Substitutions in a nanobody directed at a Saccharothrix anti-sigma factor antagonist

A helical arginine, a positive charge next to leucine and proline side chains, marked the site examined on this anti-sigma factor antagonist from Saccharothrix. The binder was a nanobody, and each round of substitutions was made on the best design so far, called the current lead. All structures and binding outcomes were computational estimates, and none was measured.

Target sequence: MVDPVAGVTATITLHRSVSVVVVRGEVDAATVPVVHTALSAELDRHPRRLVVDLTGVEFIDPTGLRLLADTTQRGERSGTAVAVSASHLAVLRPMRLTGLDQAMTVRGSVDEAVTELLARRSG

Starting nanobody: QVQLQESGGGLVQAGGSLRLSCKASGITLSKYLTTWYRQAPGKERELVALIGKDGDTYTVDSVKGRFTISRDNVQNTVYLEMNNLKPEDTAVYYCNAENFIRSLQYWGQGTQVTVSS

In silico complex, binder last:
């Protein structure tokens, strides 16, 4: 049973052979270490592609946004193409406010994000 | 040298109003996400309101309708207009400016707001 108090979960899975870190709950200064641990563990495996799935996230503050920016920068340095899936305005609006929506690949679902990352090789 | 300077705090009666200012030098605030945080004694620092590069805003539910964040690009200053103040709004208020793409972040030293009943 997951703790019903405000918190976060981050789990690693595969979708169509692409690494996906599925985040659920609220991402803020208190919860970001959980997400950071999952993202770092997956990036350390040096996948070609990574989706950060935020479709289950209902709130993200500047600390969480900083983690997304850092994850993308780390991926660029290590050859991992990173995309974000998000559909809730609670994530999309903060990404727009900071300009991260212009600096990162953002799609409305995991499947759309995976499709985008896979398409970059099929040309 | 980058500096964020908060001002406008003070002692006010419950139901009163204050306007906080965060004036920047060394950076242009319209290129940053500017955030007001507050921290009451013995509490964690918490988000209050923020204003984005394009001027769009967000305010947490506990102060929505009472606090308004805005930016004056000519004066390079972000404001927090605080109305209908309550004792639970008592805290040190901090200004933060962050550019997430360049990984740059700056803090002010804070301004005290005290709301008496």
């Amino acid at each position: 049973m997951v703790d019903p108090v405000a918190g976060v979960t981050a789990t690693i899975t595969l979708h169509r052979s692409v690494s996906v870190v599925v985040v659920r709950g609220e991402v803020d200064a208190a919860t970001v270490p959980v997400v950071h641990t999952a993202l770092s563990a997956e990036l350390d495996r040096h996948p070609r592609r990574l989706v950060v799935d935020l479709t289950g996230v209902e709130f993200i503050d500047p600390t969480g946004l900083r983690l997304l920016a850092d994850t993308t920068q780390r991926g660029e340095r290590s050859g991992t193409a990173v995309a974000v899936s998000a559909s809730h305005l609670a994530v999309l609006r903060p990404m727009r406010l900071t300009g991260l929506d212009q600096a990162m690949t953002v799609r409305g679902s995991v499947d759309e994000a995976v499709t985008e990352l896979l398409a970059r090789r099929s040309g | 040298q980058v500096q964020l300077q908060e001002s406008g705090g003070g002692l006010v009666q419950a139901g009163g109003s204050l306007r906080l200012s965060c004036k920047a030098s060394g950076i242009t605030l319209s290129k940053y996400l500017t955030t007001w945080y507050r921290q009451a004694p013995g509490k964690e620092r918490e988000l209050v309101a923020l204003i984005g590069k394009d001027g769009d805003t967000y305010t947490v539910d506990s102060v929505k309708g009472r606090f308004t964040i805005s930016r004056d690009n000519v004066q390079n200053t972000v404001y927090l207009e605080m109305n209908n103040l309550k004792p639970e709004d008592t805290a040190v208020y901090y200004c933060n400016a962050e550019n997430f793409i360049r990984s740059l972040q700056y803090w002010g030293q804070g301004t005290q707001v005290t709301v008496s009943s």

Residues were numbered sequentially along each chain, without an antibody numbering scheme. In the starting model, the binder's CDR3 loop laid Phe100 against target Pro62, Leu65, Arg66, Thr98 and Leu100, while binder Glu98 and Gln105 engaged Arg66. CDR1 and CDR2 together covered target Phe59, Pro62, Arg93, Leu97 and Thr98.

Round 1. Changing binder Leu33 to Phe and Asp56 to Arg was expected to lower affinity greatly. Leu33, in CDR1, had rested on target Pro62 and Thr98, and Asp56, in CDR2, on target Leu97. The variant could not be placed reliably on the target. The ring may have crowded its neighbours, or the new arginine may have repelled target Arg93, but the two effects were not separated.

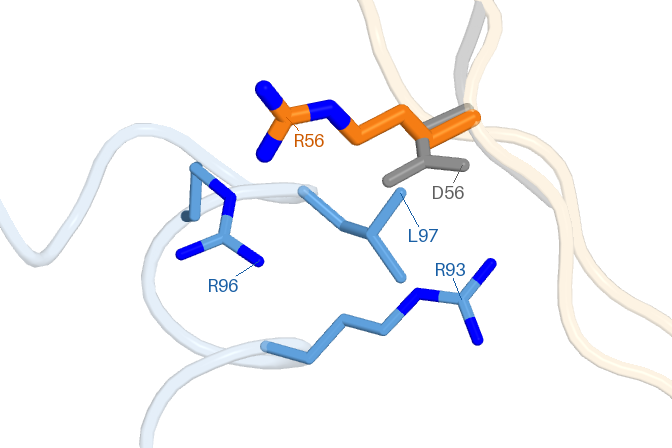
Asp56 to Arg, overlaid on the earlier pose near target Arg93, Arg96 and Leu97, with the old side chain gray, the new one orange and target residues blue. These views use one predicted model apiece and draw its polar contacts as dashes; some don't hold up in repeat predictions, and the text doesn't count them.

Round 2. When Gly52 to Tyr was introduced into CDR2, predicted binding improved. The glycine had only grazed target Leu97, whereas the tyrosine lay against Pro94, Leu97 and Thr98, and binder Ile101 gained contact with target Leu100. Covering this largely nonpolar patch apparently outweighed the loss of the Leu33 contact with Thr98 and of backbone hydrogen bonds from binder Lys53 to target Leu97 and binder Thr57 to target Arg93. The variant became the current lead.

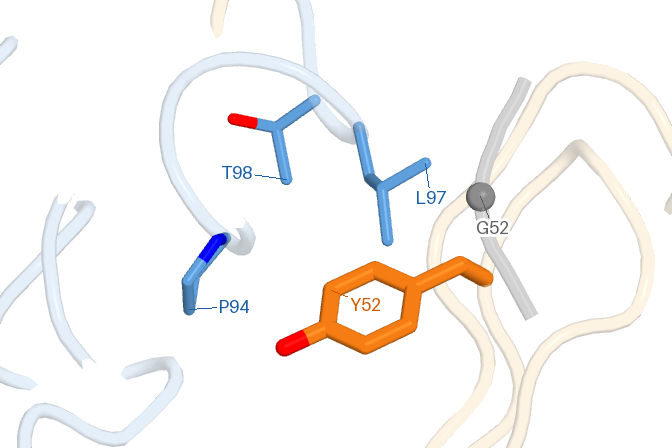
Gly52 to Tyr, with target Pro94, Leu97 and Thr98.

Round 3. With Tyr58 to Phe in CDR2, predicted binding stayed about level. Either ring sat against target Phe59, which suggested that the hydroxyl contributed little. Binder Asp54 also picked up a contact with target Leu97, without evident benefit. Tyr58 was retained.

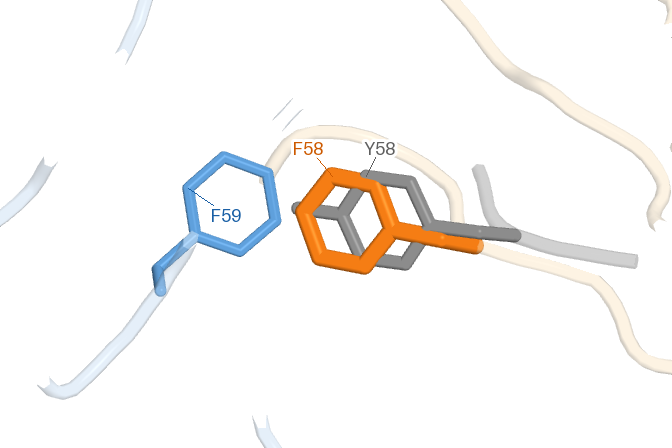
Tyr58 to Phe, with target Phe59.

Round 4. The variant combining Glu98 to Lys and Gln105 to Glu in CDR3 was expected to bind far more weakly than the current lead. Glu98 had formed a salt bridge with target Arg66, and Gln105 a hydrogen bond to it. No dependable complex emerged for the variant. Lysine facing arginine was a plausible source of repulsion, although Glu105 may have shared the blame. Both substitutions were discarded.

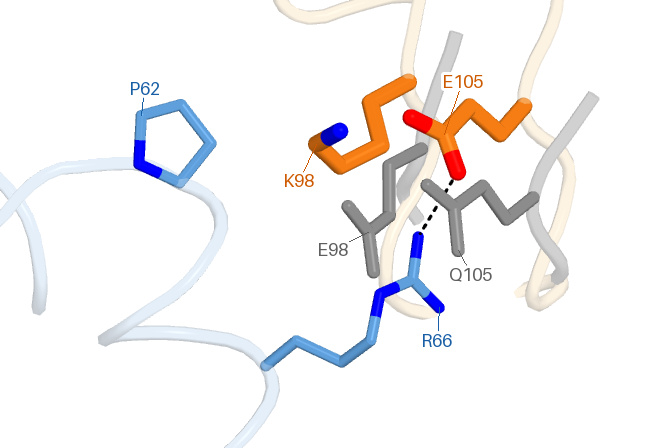
Glu98 to Lys and Gln105 to Glu, with target Pro62 and Arg66.

Round 5. There was reason to expect that Tyr52 to Ile made binding much weaker. The tyrosine had spanned target Pro94, Leu97 and Thr98, while the isoleucine variant had no trustworthy pose. Lost contact alone was an incomplete explanation, because glycine had been tolerated here. Isoleucine branches close to the backbone and may have disturbed the loop without providing the reach of a flat ring. Tyr52 stayed.

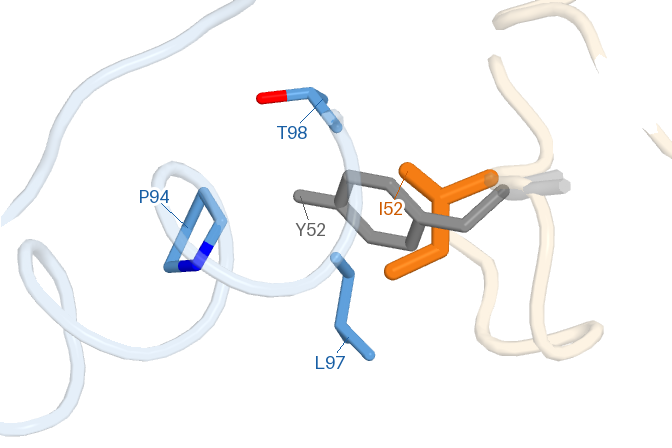
Tyr52 to Ile, with target Pro94, Leu97 and Thr98.

Round 6. Changing Lys53 to Gln and Asp56 to Glu in CDR2 was expected to raise affinity. Lys53 had leaned on target Thr98, whereas Gln53 only brushed Leu97 and Thr98. In the current lead, Asp56 formed a salt bridge with target Arg93 and touched Leu97, and Glu56 did the same. The contacts therefore did not explain the gain, though a longer acid or one less positive charge near Arg93 may have helped. Both substitutions were carried forward.

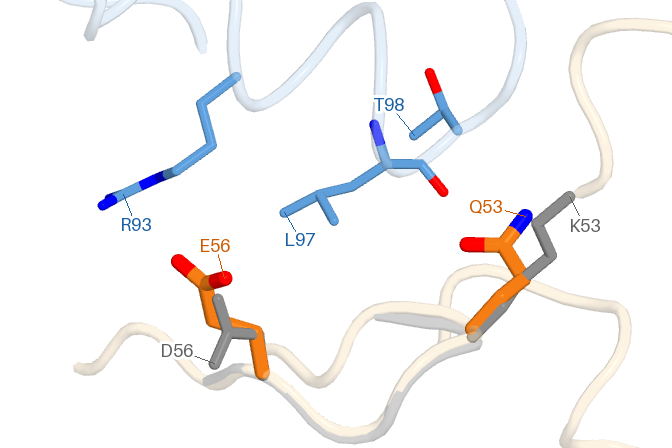
Asp56 to Glu and Lys53 to Gln, with target Arg93, Leu97 and Thr98.

Round 7. When Tyr52 to Asn and Glu98 to Arg were introduced together, predicted binding weakened sharply, and the binder's position became uncertain. The pair removed both the ring covering target Pro94, Leu97 and Thr98 and the acid paired with target Arg66. A small polar amide on a nonpolar patch and an arginine facing another arginine were each plausible causes. Neither substitution was kept.

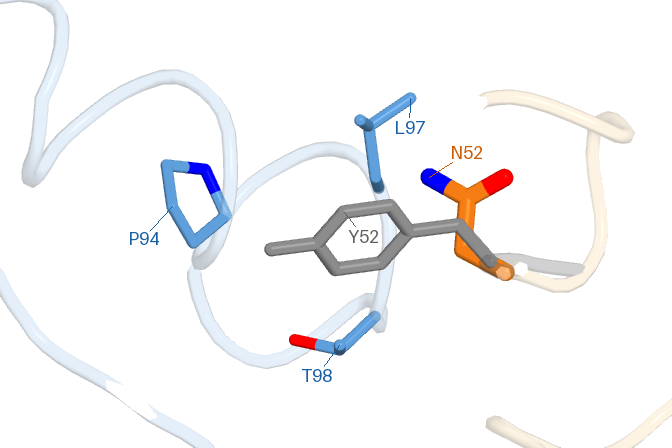
Tyr52 to Asn, overlaid on the earlier pose with target Pro94, Leu97 and Thr98.

Round 8. With binder Phe100 to Leu, predicted binding went down. The leucine still met target Leu65, Arg66, Thr98 and Leu100 but no longer reached Pro62. A smaller hydrophobic side chain apparently filled this space less completely than the ring, and Phe100 was retained.

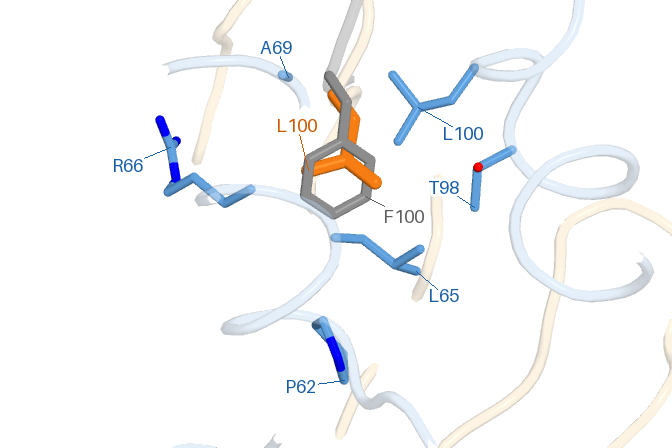
Binder Phe100 to Leu, with target Pro62, Leu65, Arg66, Ala69, Thr98 and Leu100.

Round 9. The Leu33 to Trp variant was expected to bind much less tightly than the current lead. Leu33 had sat against target Pro62, and with tryptophan no convincing arrangement was found. The bulky indole probably lacked room, a reading consistent with the phenylalanine in round 1. Leu33 remained.

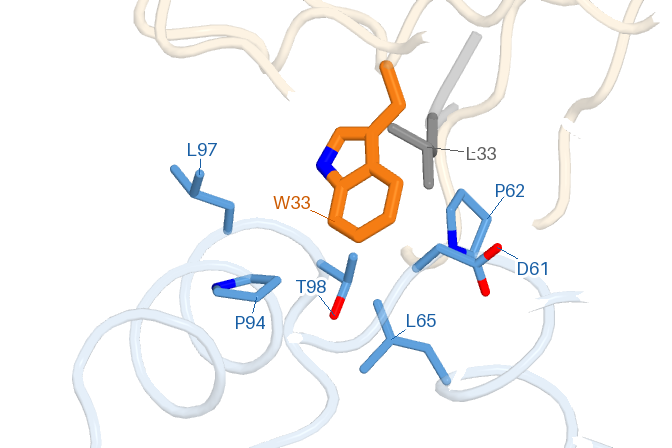
Leu33 to Trp, with target Asp61, Pro62, Leu65, Pro94, Leu97 and Thr98.

Round 10. There was reason to expect that Asp54 to Pro made binding stronger. The aspartate had made only glancing contact with target Leu97, while the proline settled against it. A compact nonpolar ring suited a leucine neighbour, and its restricted backbone may also have steadied CDR2. This variant became the current lead.

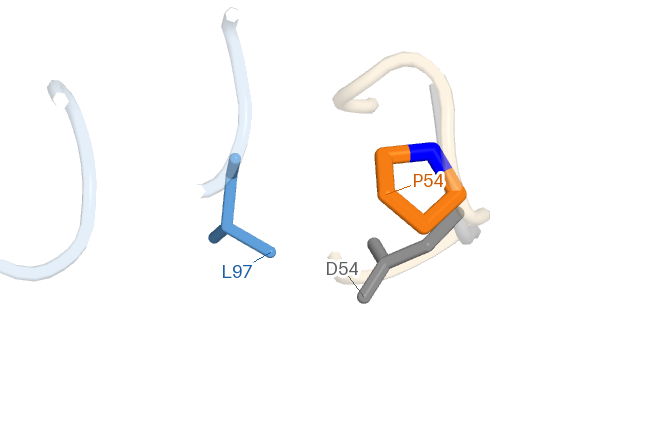
Asp54 to Pro, with target Leu97.

Round 11. Changing binder Phe100 to Gln was expected to lower affinity severely. The ring's contacts with target Pro62, Leu65, Arg66, Thr98 and Leu100 gave way to an unreliable model. The drop exceeded that with leucine, suggesting that this space needed nonpolar character as well as size. The substitution was rejected.

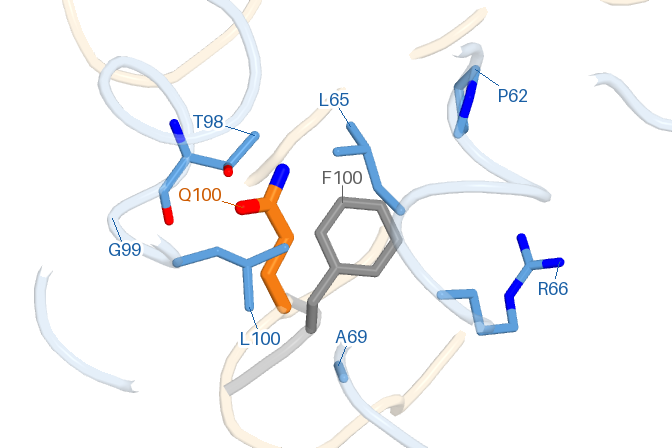
Binder Phe100 to Gln, overlaid on the earlier pose with target Pro62, Leu65, Arg66, Thr98 and Leu100.

Round 12. When binder Phe100 to Asp was introduced, predicted binding again weakened greatly, with no credible pose. An acid might in principle have paired with target Arg66, but it would also have put a short, charged group beside target Leu65 and Leu100. The cost of shedding its water and losing the ring probably dominated. The current lead was unchanged.

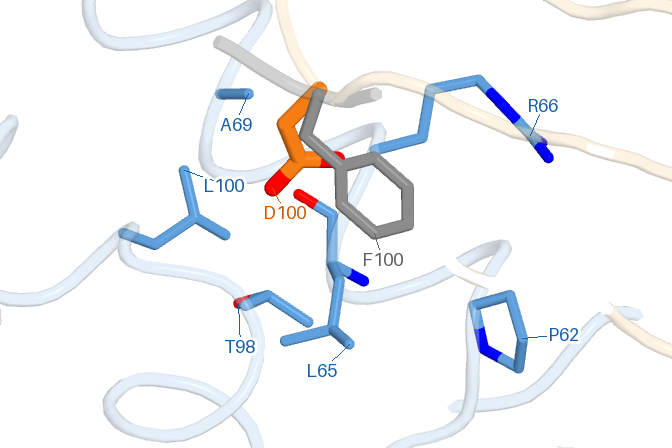
Binder Phe100 to Asp, overlaid on the earlier pose with target Pro62, Leu65, Arg66, Thr98 and Leu100.

Round 13. With binder Leu33 to Glu and Phe100 to Leu, predicted binding fell steeply. Both original residues had touched target Pro62, and the variant could not be positioned with confidence. Leucine alone at position 100 had cost less in round 8, on a slightly different lead, so placing a charge against Pro62 probably added to the damage. The pair was dropped.

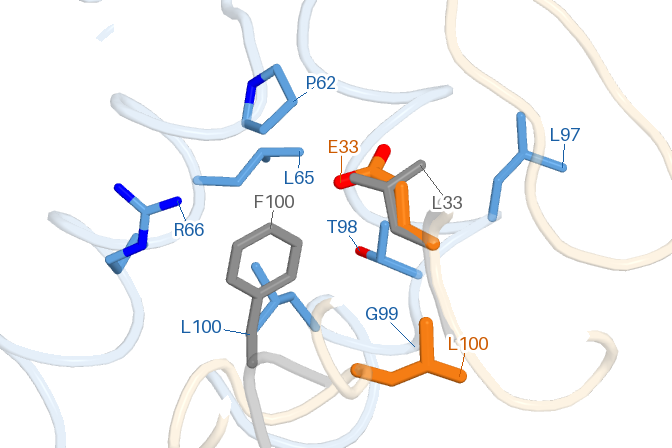
Binder Phe100 to Leu and Leu33 to Glu, overlaid on the earlier pose with target Pro62, Leu65, Arg66, Leu97, Thr98 and Leu100.

Round 14. The variant with binder Glu98 to Asp and Phe100 to Val was expected to bind more weakly than the current lead. Asp98 preserved the salt bridge with target Arg66 but no longer lay along its side chain. Val100 kept target Leu65, Thr98 and Leu100 and lost Pro62 and Arg66. A new hydrogen bond from binder Ser103 to target Asp70 did not compensate. Either shortening could have contributed, and neither was adopted.

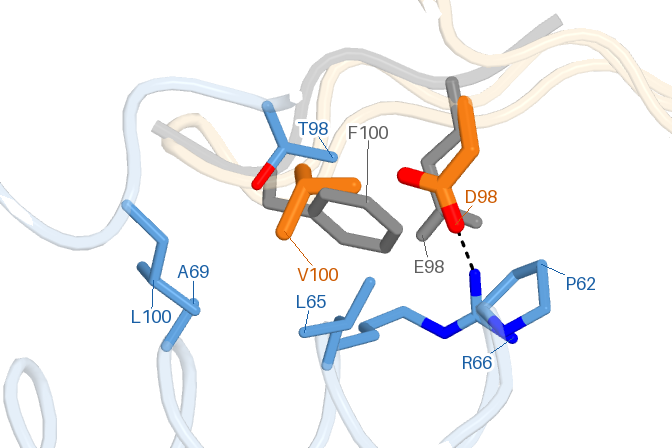
Binder Phe100 to Val and Glu98 to Asp, with target Pro62, Leu65, Arg66, Ala69, Thr98 and Leu100.

Round 15. There was reason to expect that Ser103 to Asp in CDR3 made binding neither stronger nor weaker. The serine had formed a hydrogen bond to target Gln73, whereas the aspartate sat near the like charge of target Asp70. The contacts did not explain why this apparently unfavorable exchange was tolerated. Ser103 was kept.

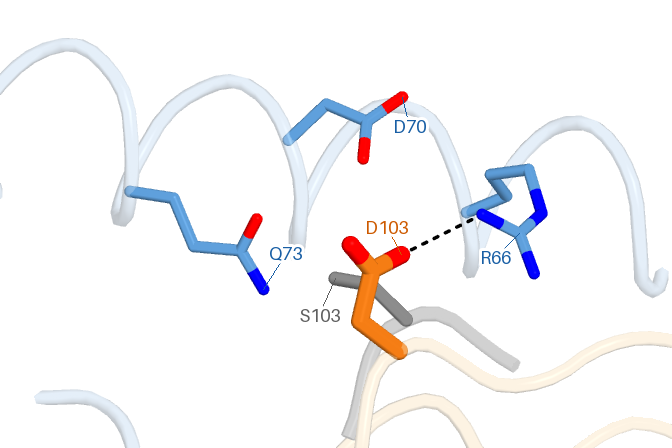
Ser103 to Asp, with target Arg66, Asp70 and Gln73.

Round 16. Changing binder Pro54 to Leu was expected to lower affinity. The proline had rested on target Leu97, but the leucine made no consistent contact with the target. Since proline outperformed both aspartate and leucine, its shape or backbone restraint seemed to matter more than hydrophobicity alone. Pro54 was retained.

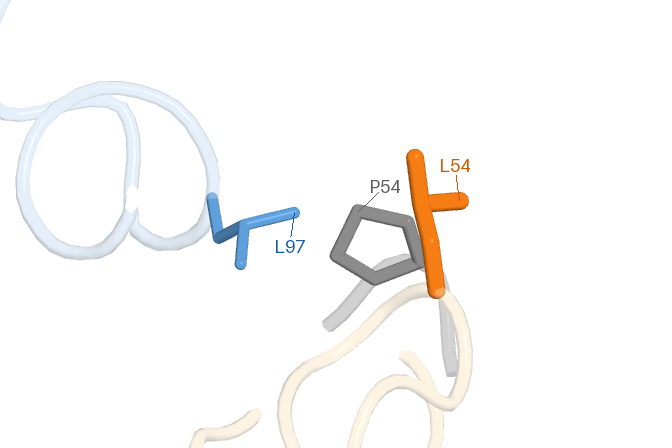
Pro54 to Leu, with target Leu97.

The best design overall came from round 10 and carried Gly52 to Tyr, Lys53 to Gln, Asp54 to Pro and Asp56 to Glu, all in CDR2. Its interface was modelled with confidence, and its predicted binding was far better than that of the starting nanobody.

Final nanobody: QVQLQESGGGLVQAGGSLRLSCKASGITLSKYLTTWYRQAPGKERELVALIYQPGETYTVDSVKGRFTISRDNVQNTVYLEMNNLKPEDTAVYYCNAENFIRSLQYWGQGTQVTVSS

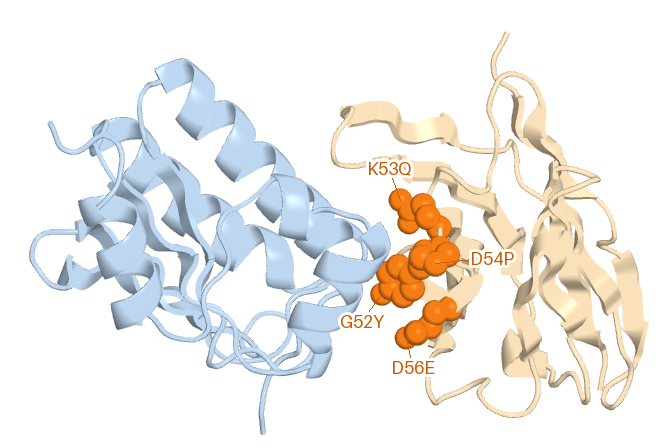
The final complex, with the target pale blue, the binder pale orange and side chains that differ from the start shown as orange spheres.

Overall, the predictions favored well-fitted nonpolar side chains accompanied by acids facing the target's arginines. They favored phenylalanine at binder position 100, between target Pro62, Leu65, Arg66, Thr98 and Leu100, and tyrosine at position 52, across target Pro94, Leu97 and Thr98. Leucine suited position 33 against Pro62, and proline suited position 54 against Leu97. The best design paired binder Glu98 and Gln105 with target Arg66, and binder Glu56 with target Arg93, although these residues were only changed alongside others. Position 58 accepted either tyrosine or phenylalanine against target Phe59, and position 103 either serine or aspartate. The predictions argued against smaller or polar residues at position 100, isoleucine at 52, leucine at 54, and bulky or charged residues at 33. Every variant with a positive charge at position 56 or 98 also fared poorly, though each carried another substitution.